Engineer: The target is a conserved domain protein from Methylococcus.

Target sequence: MRTRQKTRSHLAWAAARLMAEQGIDDPQQALNKAAARLGQTDRRQLPEPDEVDAALIEYNRLFRPARQSAELDRQRVLALEAMEFLAEFDPRLTGAALDGTAGRHSSITLQVFADAPEEVMRKLLDAHVPFRETSCRCRLRGENTTLPALSFYVDETPMDLCIFPATAAGRAAAAGNREGGASIRELRTLLGRAAGTENGETD

Starting minibinder sequence: SKSFLQQISEGAEEIEEAIIQDDKEEFEKLVKKQKETLKELEEKFGGKSEAIQLYIKNQEELLKKFEKEFNSQ

Here is the predicted structure of the unmutated complex.
């Protein structure tokens, strides 16, 4: 009894992981693939599709946030270090790394505020960070605007740095995306809350 | 040559797989490797970056959650 239940549980979890990681929508397809990988041919030890669906719900509750949290935290740490390097330009994190929707191949998107893009470029040049000049589309004062941008890599992760006029720092950032992204302080707070149990005692 | 942060992110995925497979020997090996990588990260960069300190704390809490989950199987 216990051995059979453990085998069914392992297969259900393996199928759930395949659904989550490989985008397989059909629990039966995921179960067939998991059973093949694990060499399981005894139909009595195969979970029902409903057991796979239940495992997927539990997997997402227990493991997807944790796994996604490690990659999300990596990207948020990279963002925070870049923002600290660029602190004189009042940097803000936007996009998927802020929203929590970033995948391993997402770009990290930052806003900075400077009188001229050349000030930001000089900062990168002095630090020997190679970059490409490009542009970004953003909303500034309610209008879609094209602004100068710099693209570079940190830890093999692309960063896109959108350069706003310095006069826009307080207003464009506040009015932007819910609105204006996260400051250094806000990102530190967000990283600290992701630490979990012990940080949760503060109400 | 993968960075510490890439190693730790990939290590979390490997630990999750070991939990799913209920593979105690692999789980213990991967957790030990993860802790060693976190220690190296702290020694090399921890005193220089608050962001790295926060990251290390988060990953140590994540390891506690993984250990709790494995032991509840």
């Amino acid at each position: 009894m216990r051995t059979r239940q453990k085998t069914r549980s392992h297969l259900a979890w393996a199928a759930a992981r395949l659904m989550a990681e490989q985008g397989i929508d059909d629990p039966q397809q995921a179960l067939n693939k998991a059973a093949a990988r694990l060499g399981q041919t005894d139909r009595r030890q195969l979970p029902e599709p409903d057991e796979v669906d239940a495992a997927l719900i539990e997997y997402n509750r227990l493991f997807r946030p944790a796994r996604q949290s490690a990659e999300l935290d990596r990207q948020r740490v990279l963002a925070l270090e870049a923002m600290e390097f660029l602190a004189e330009f009042d940097p803000r994190l936007t996009g998927a790394a802020l929203d929590g929707t970033a995948g391993r191949h997402s770009s990290i998107t930052l806003q900075v505020f400077a009188d001229a893009p050349e000030e930001v470029m000089r900062k990168l040049l002095d630090a020997h960070v190679p970059f490409r000049e490009t542009s970004c589309r953003c909303r500034l004062r309610g209008e879609n605007t094209t602004l100068p941008a710099l693209s570079f890599y940190v830890d093999e992760t692309p960063m896109d740095l959108c350069i706003f006029p310095a006069t826009a720092a307080g207003r464009a950032a506040a009015a932007g995306n819910r609105e204006g992204g996260a400051s250094i302080r806000e990102l530190r707070t967000l990283l600290g809350r992701a630490a979990g149990t012990e940080n949760g005692e503060t109400d | 040559s993968k960075s510490f942060l890439q190693q730790i992110s990939e290590g979390a995925e490997e630990i999750e797989e070991a939990i799913i497979q209920d593979d105690k020997e692999e789980f213990e090996k991967l957790v030990k490797k993860q802790k060693e990588t976190l220690k190296e990260l702290e020694e090399k960069f921890g005193g220089k970056s608050e962001a790295i300190q926060l990251y290390i704390k988060n990953q140590e809490e994540l390891l506690k959650k993984f250990e709790k989950e494995f032991n509840s199987q």

Analyst: All structures and binding outcomes here are computational predictions, and none has been measured.

Engineer: What does Lys33Glu + Ala51Asn do to the binder?

Analyst: Lys33 has no lasting target contact, while Ala51 rests on target Leu80. The mutant is expected to be a stronger binder and becomes the current lead. Asn51 keeps Leu80 and adds hydrogen bonds to target Glu81 and Glu84, though binder Glu16 loses its packing against target Phe63. Glu33 stays unengaged, so the new bonds are a plausible explanation, but neither mutation is tested alone.

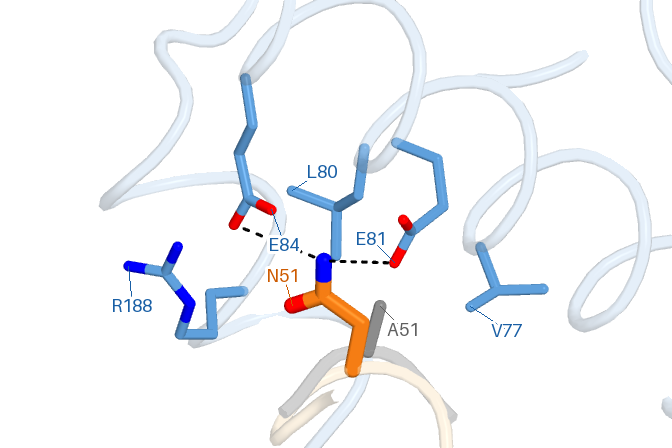
Ala51Asn near target Leu80, Glu81 and Glu84, with the old side chain gray, the new one orange and target residues blue. Throughout, dashed lines are the polar contacts of just the one model drawn; the description keeps to bonds found in a majority of the models.

Engineer: What about Glu13His + Asn51Lys?

Analyst: Glu13 forms salt bridges with target Arg67 and Arg104, and Asn51 has the contacts just described. A much weaker binder is expected, so the current lead stays. No reliable pose emerges to show which mutation is responsible.

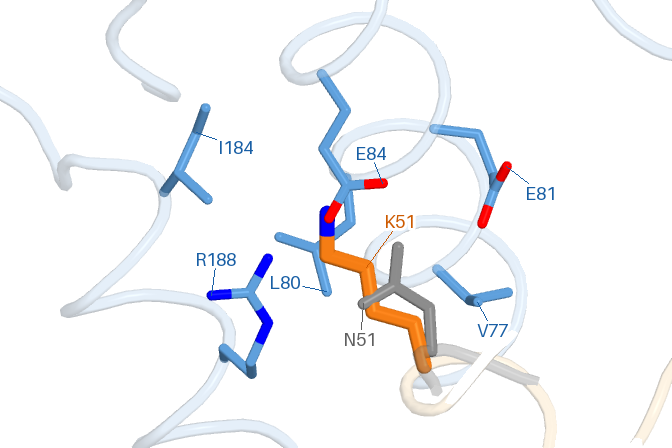
Asn51Lys overlaid on the earlier pose, near target Leu80, Glu84 and Arg188.

Engineer: And Ser9Asp + Glu16Leu?

Analyst: Ser9 hydrogen-bonds to target Glu71, and Glu16 grazes target Phe63 and Ala66. This is expected to be a far weaker binder and is dropped. It docks differently, with Asp9 pairing with target Arg67 and Arg104, and Leu16 against target His10, Trp13 and Ala14. Placing an acid beside Glu71 may disfavor the original pose.

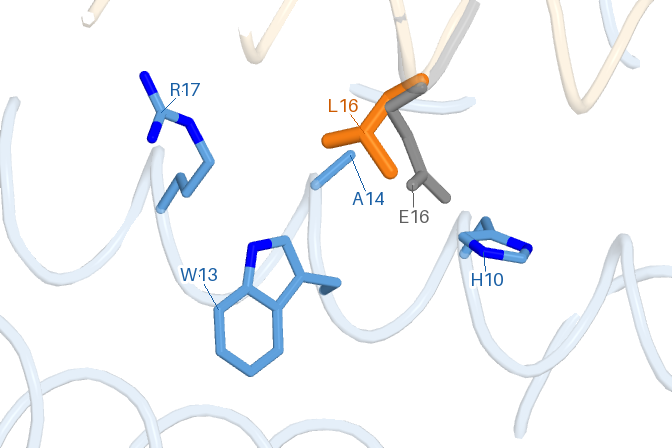
Glu16Leu near target His10, Trp13 and Ala14, with the old binder overlaid on the new pose.

Engineer: How does Ser3Leu + Ser49Arg fare?

Analyst: Both serines sit in loops, hydrogen-bonding to target Asp155 and Glu81 respectively. The mutant is expected to be a weaker binder and is not kept. Arg49 makes a salt bridge with Glu81, but Leu3 finds no stable partner, and binder Asn58 loses contact with target Ala194. Leucine's side chain cannot hydrogen-bond, and the new bridge may not offset these losses.

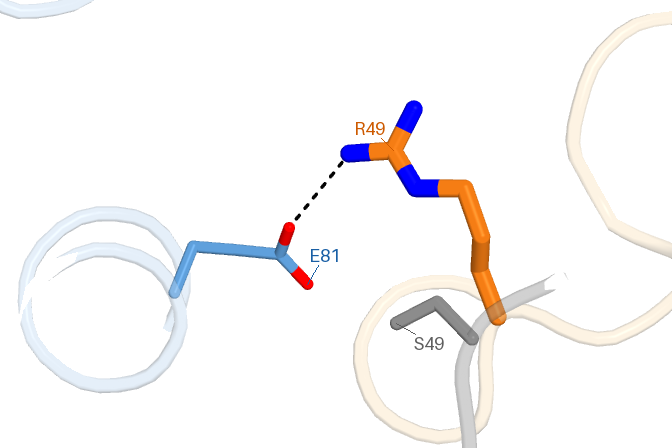
Ser49Arg beside target Glu81.

Engineer: What happens with Glu13Gln + Phe66Gln?

Analyst: Glu13 pairs with target Arg67 and Arg104, and Phe66, in helix 3, lies against target Ala66. Predicted binding is about the same, and the current lead stands. Gln13 hydrogen-bonds to target Glu21 instead, while Gln66 only brushes Ala66. This suggests that the salt bridges at position 13 are replaceable.

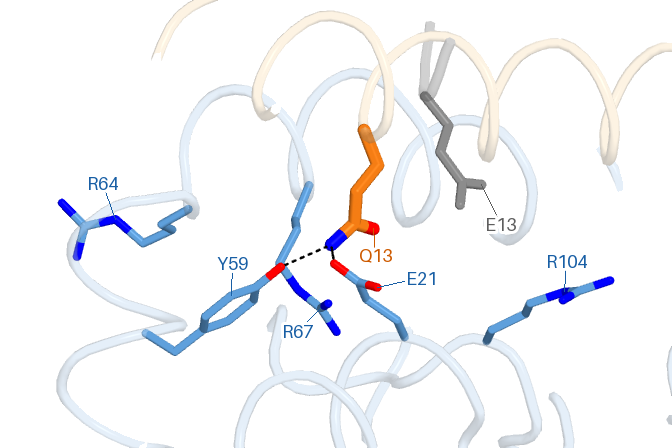
Glu13Gln among target Glu21, Arg67 and Arg104.

Engineer: What of Tyr55Phe + Leu62Ala?

Analyst: In binder helix 3, Tyr55 lies across target Asp73, Arg74 and Val77, and Leu62 meets target Ala66. A stronger binder is expected, and both mutations join the current lead. Phe55 keeps all three partners, while Ala62 has no persistent contact. Binder Glu13 also stops packing against target Arg67, and binder Asn51 loses its bond to target Glu81. The contacts don't explain the gain, though removing a hydroxyl might make the ring easier to bury.

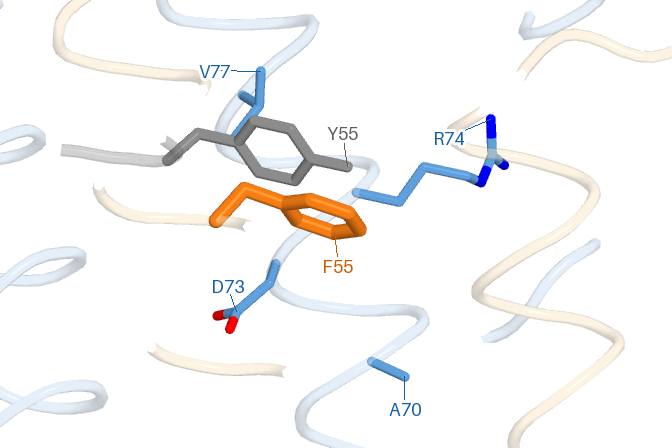
Tyr55Phe beside target Asp73, Arg74 and Val77.

Engineer: How about Glu16Leu + Lys65Tyr?

Analyst: Glu16 now rests on target Phe63, and Lys65 just reaches target Glu198. The mutant is expected to be a much weaker binder, with no dependable pose, and is set aside. Both mutants containing Leu16 fare badly, which casts suspicion on it without isolating it.

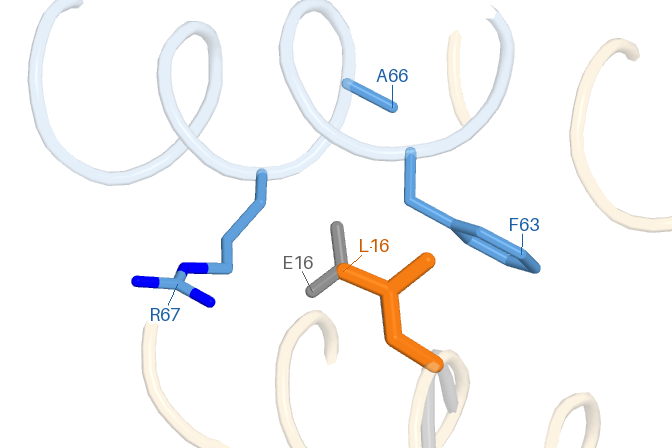
Glu16Leu overlaid on the earlier pose, near target Phe63, Ala66 and Arg67.

Engineer: And Leu54Met + Lys65Phe?

Analyst: Leu54 nestles against target Arg188, Leu191 and Gly192, while Lys65 skims target Glu198. The prediction is a far weaker binder, so neither is kept. The pose changes, and neither new residue holds a target contact. Leucine's branched shape may suit that patch better, although an aromatic residue at 65 is also common to this mutant and the previous one.

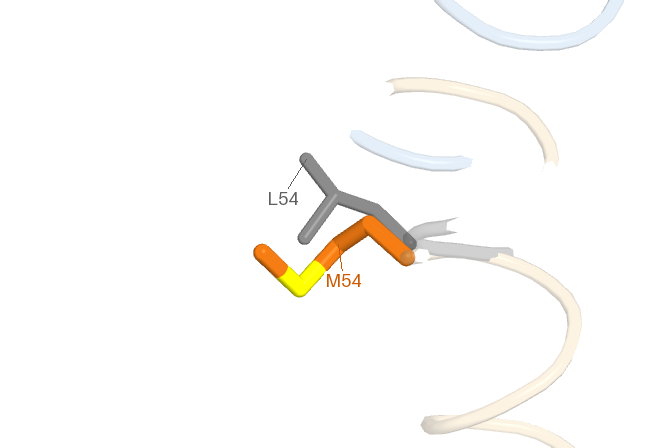
Leu54Met with the old binder overlaid on the new pose and no target residue close enough to draw.

Engineer: What does Glu10Pro + Ile20Met do?

Analyst: Glu10 lightly touches target Arg104, and Ile20 makes a backbone hydrogen bond to target His10. This is expected to be a much weaker binder and is discarded. Its pose is uncertain. Proline lacks the backbone NH that a helix relies on, so it may disrupt helix 1, though Met20 could contribute.

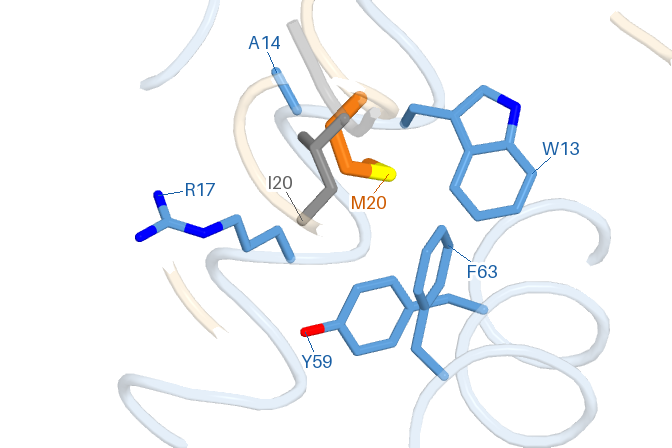
Ile20Met overlaid on the earlier pose, near target Trp13, Ala14 and Arg17.

Engineer: What about Leu5Tyr + Lys57Phe?

Analyst: Leu5 leans on target Arg74, and Lys57 on target Ala195. A far weaker binder is expected, leaving the current lead in place. The bulky rings may fit poorly, but there is no trustworthy pose to confirm that.

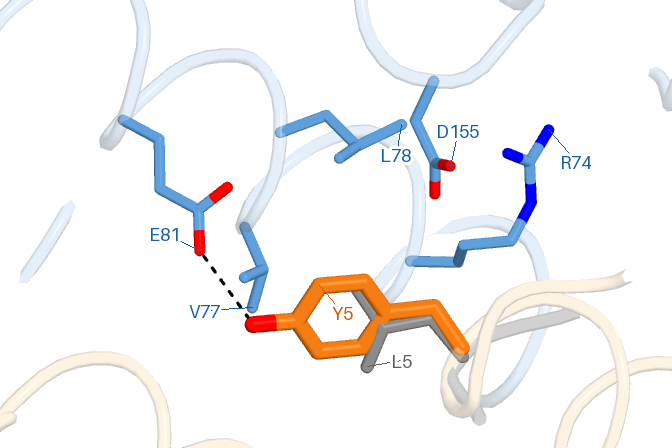
Leu5Tyr near target Arg74, Val77 and Leu78.

Engineer: How does Ser1Arg + Asp22Leu compare?

Analyst: These loop residues make only glancing contact, with target Glu156 and Lys6 respectively. The mutant is expected to be a much weaker binder and is dropped. It has no convincing pose, and such slight contacts don't account for so large a loss.

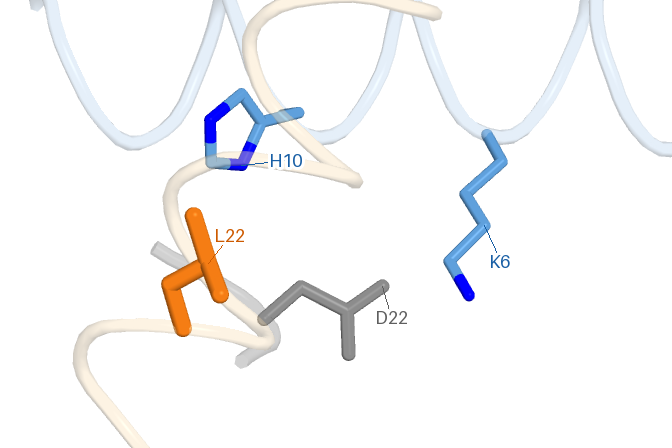
Asp22Leu overlaid on the earlier pose, near target Lys6 and His10.

Engineer: And Glu13Arg + Glu69Met?

Analyst: Glu13 has a salt bridge with target Arg104, and Glu69 sits against target Leu62. Expect a far weaker binder, so the current lead stays. The pose is unresolved. Arg13 might repel the nearby target arginines in a way that neutral glutamine would not, but its effect cannot be separated from that of Met69.

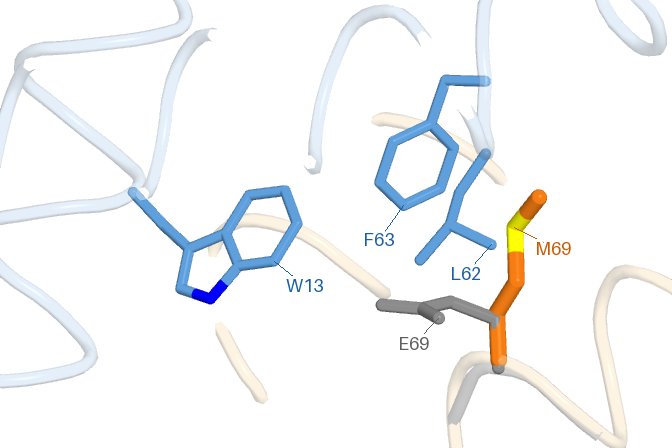
Glu69Met overlaid on the earlier pose, near target Trp13, Leu62 and Phe63.

Engineer: What comes of Asn51Gln + Glu69Leu?

Analyst: In the current lead, Asn51 touches target Leu80 and hydrogen-bonds to target Glu84 and Arg188, while Glu69 meets target Leu62. This is expected to be a much weaker binder and is not retained. Gln51 touches target Val77 and Leu80 but loses both bonds. Leu69 reaches target Leu62 and Phe63, and binder Glu16 gains a salt bridge with target Arg17. Glutamine's extra carbon may misplace the amide, outweighing those additions.

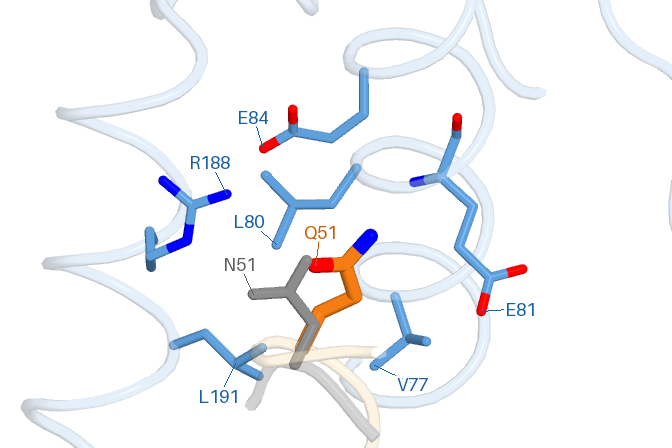
Asn51Gln near target Val77, Leu80, Glu84 and Arg188.

Engineer: How about Glu50Gln + Glu69Val?

Analyst: Glu50 grazes target Arg188, and Glu69 rests on target Leu62. The mutant is expected to be a stronger binder and becomes the current lead. Gln50 settles against Arg188, and Val69 keeps the Leu62 contact. A compact nonpolar side chain probably suits that leucine better than an acid does, but either mutation could supply the gain.

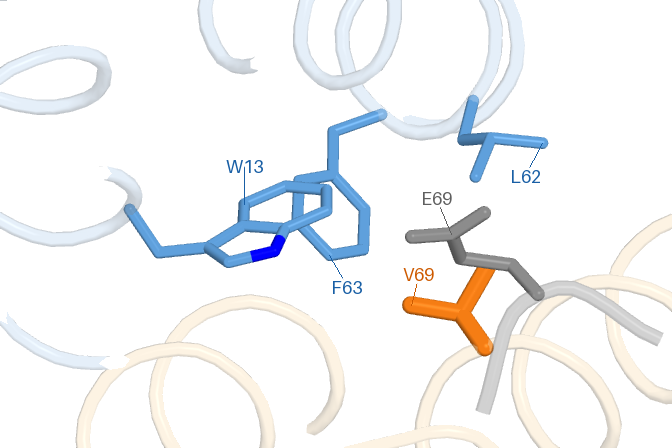
Glu69Val beside target Trp13, Leu62 and Phe63.

Engineer: What does Ser9Asp + Gln21Leu do?

Analyst: Ser9 touches and hydrogen-bonds to target Glu71, while Gln21 has no regular partner. A far weaker binder is expected, and neither mutation is kept. Asp9 bonds to the backbone of Glu71 and forms a salt bridge with target Arg104, but sits close to Glu71's negative charge. Leu21 remains unengaged. Repulsion is a likely cause and fits both Asp9 mutants.

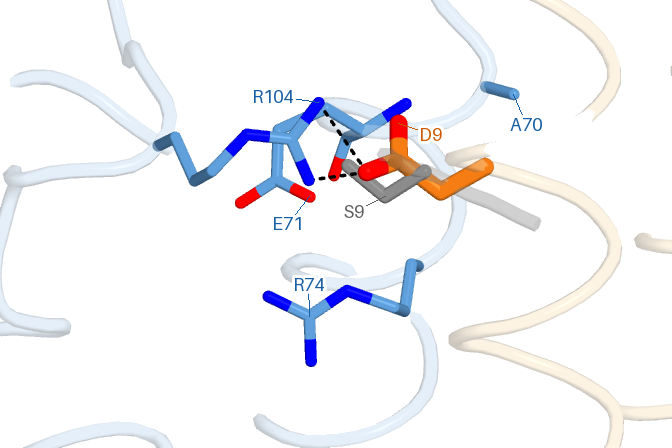
Ser9Asp near target Ala70, Glu71 and Arg104.

Engineer: Which design is best overall?

Analyst: The one carrying Lys33Glu + Glu50Gln + Ala51Asn + Tyr55Phe + Leu62Ala + Glu69Val. It has a confidently predicted interface and is expected to be a much stronger binder than the starting design.

Final sequence: SKSFLQQISEGAEEIEEAIIQDDKEEFEKLVKEQKETLKELEEKFGGKSQNIQLFIKNQEEALKKFEKVFNSQ

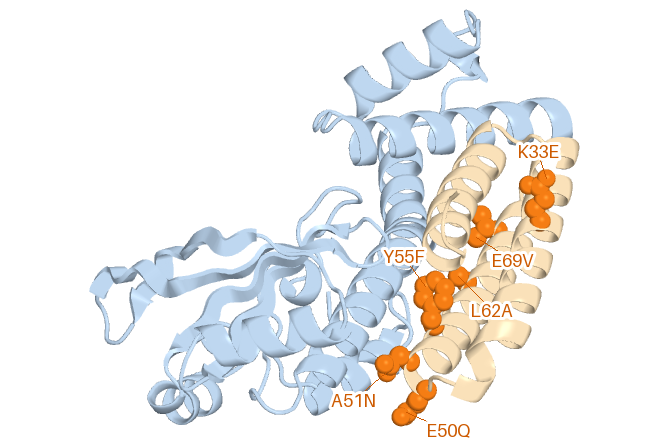
The final complex, with the target pale blue, the binder pale orange and side chains that differ from the start as orange spheres.

Engineer: What does this target want from a binder?

Analyst: Along binder helix 3, the predictions favor Phe55 across target Asp73, Arg74 and Val77, Leu54 against target Leu191, and Asn51's short amide bonding to target Glu84 and Arg188. The amides of binder Asn58 and Gln59 bond to Asp73. Neutral Gln50 by Arg188 and compact Val69 by target Leu62 are favored together.

In and just before helix 1, they favor small hydrogen-bonding side chains, Ser3 for target Asp155 and Ser9 for target Glu71, with Leu5 against target Arg74 and Leu78. Binder Glu10 and Glu13 pair with target Arg104, and Glu17 with target Arg17, though glutamine seems tolerated at 13.

The predictions argue against an acid at binder position 9, proline at 10, arginine or histidine at 13, leucine at 16, longer side chains at 51 and aromatic rings at 5, 57 or 65. Because every mutant changes two residues, each single-position preference remains an inference.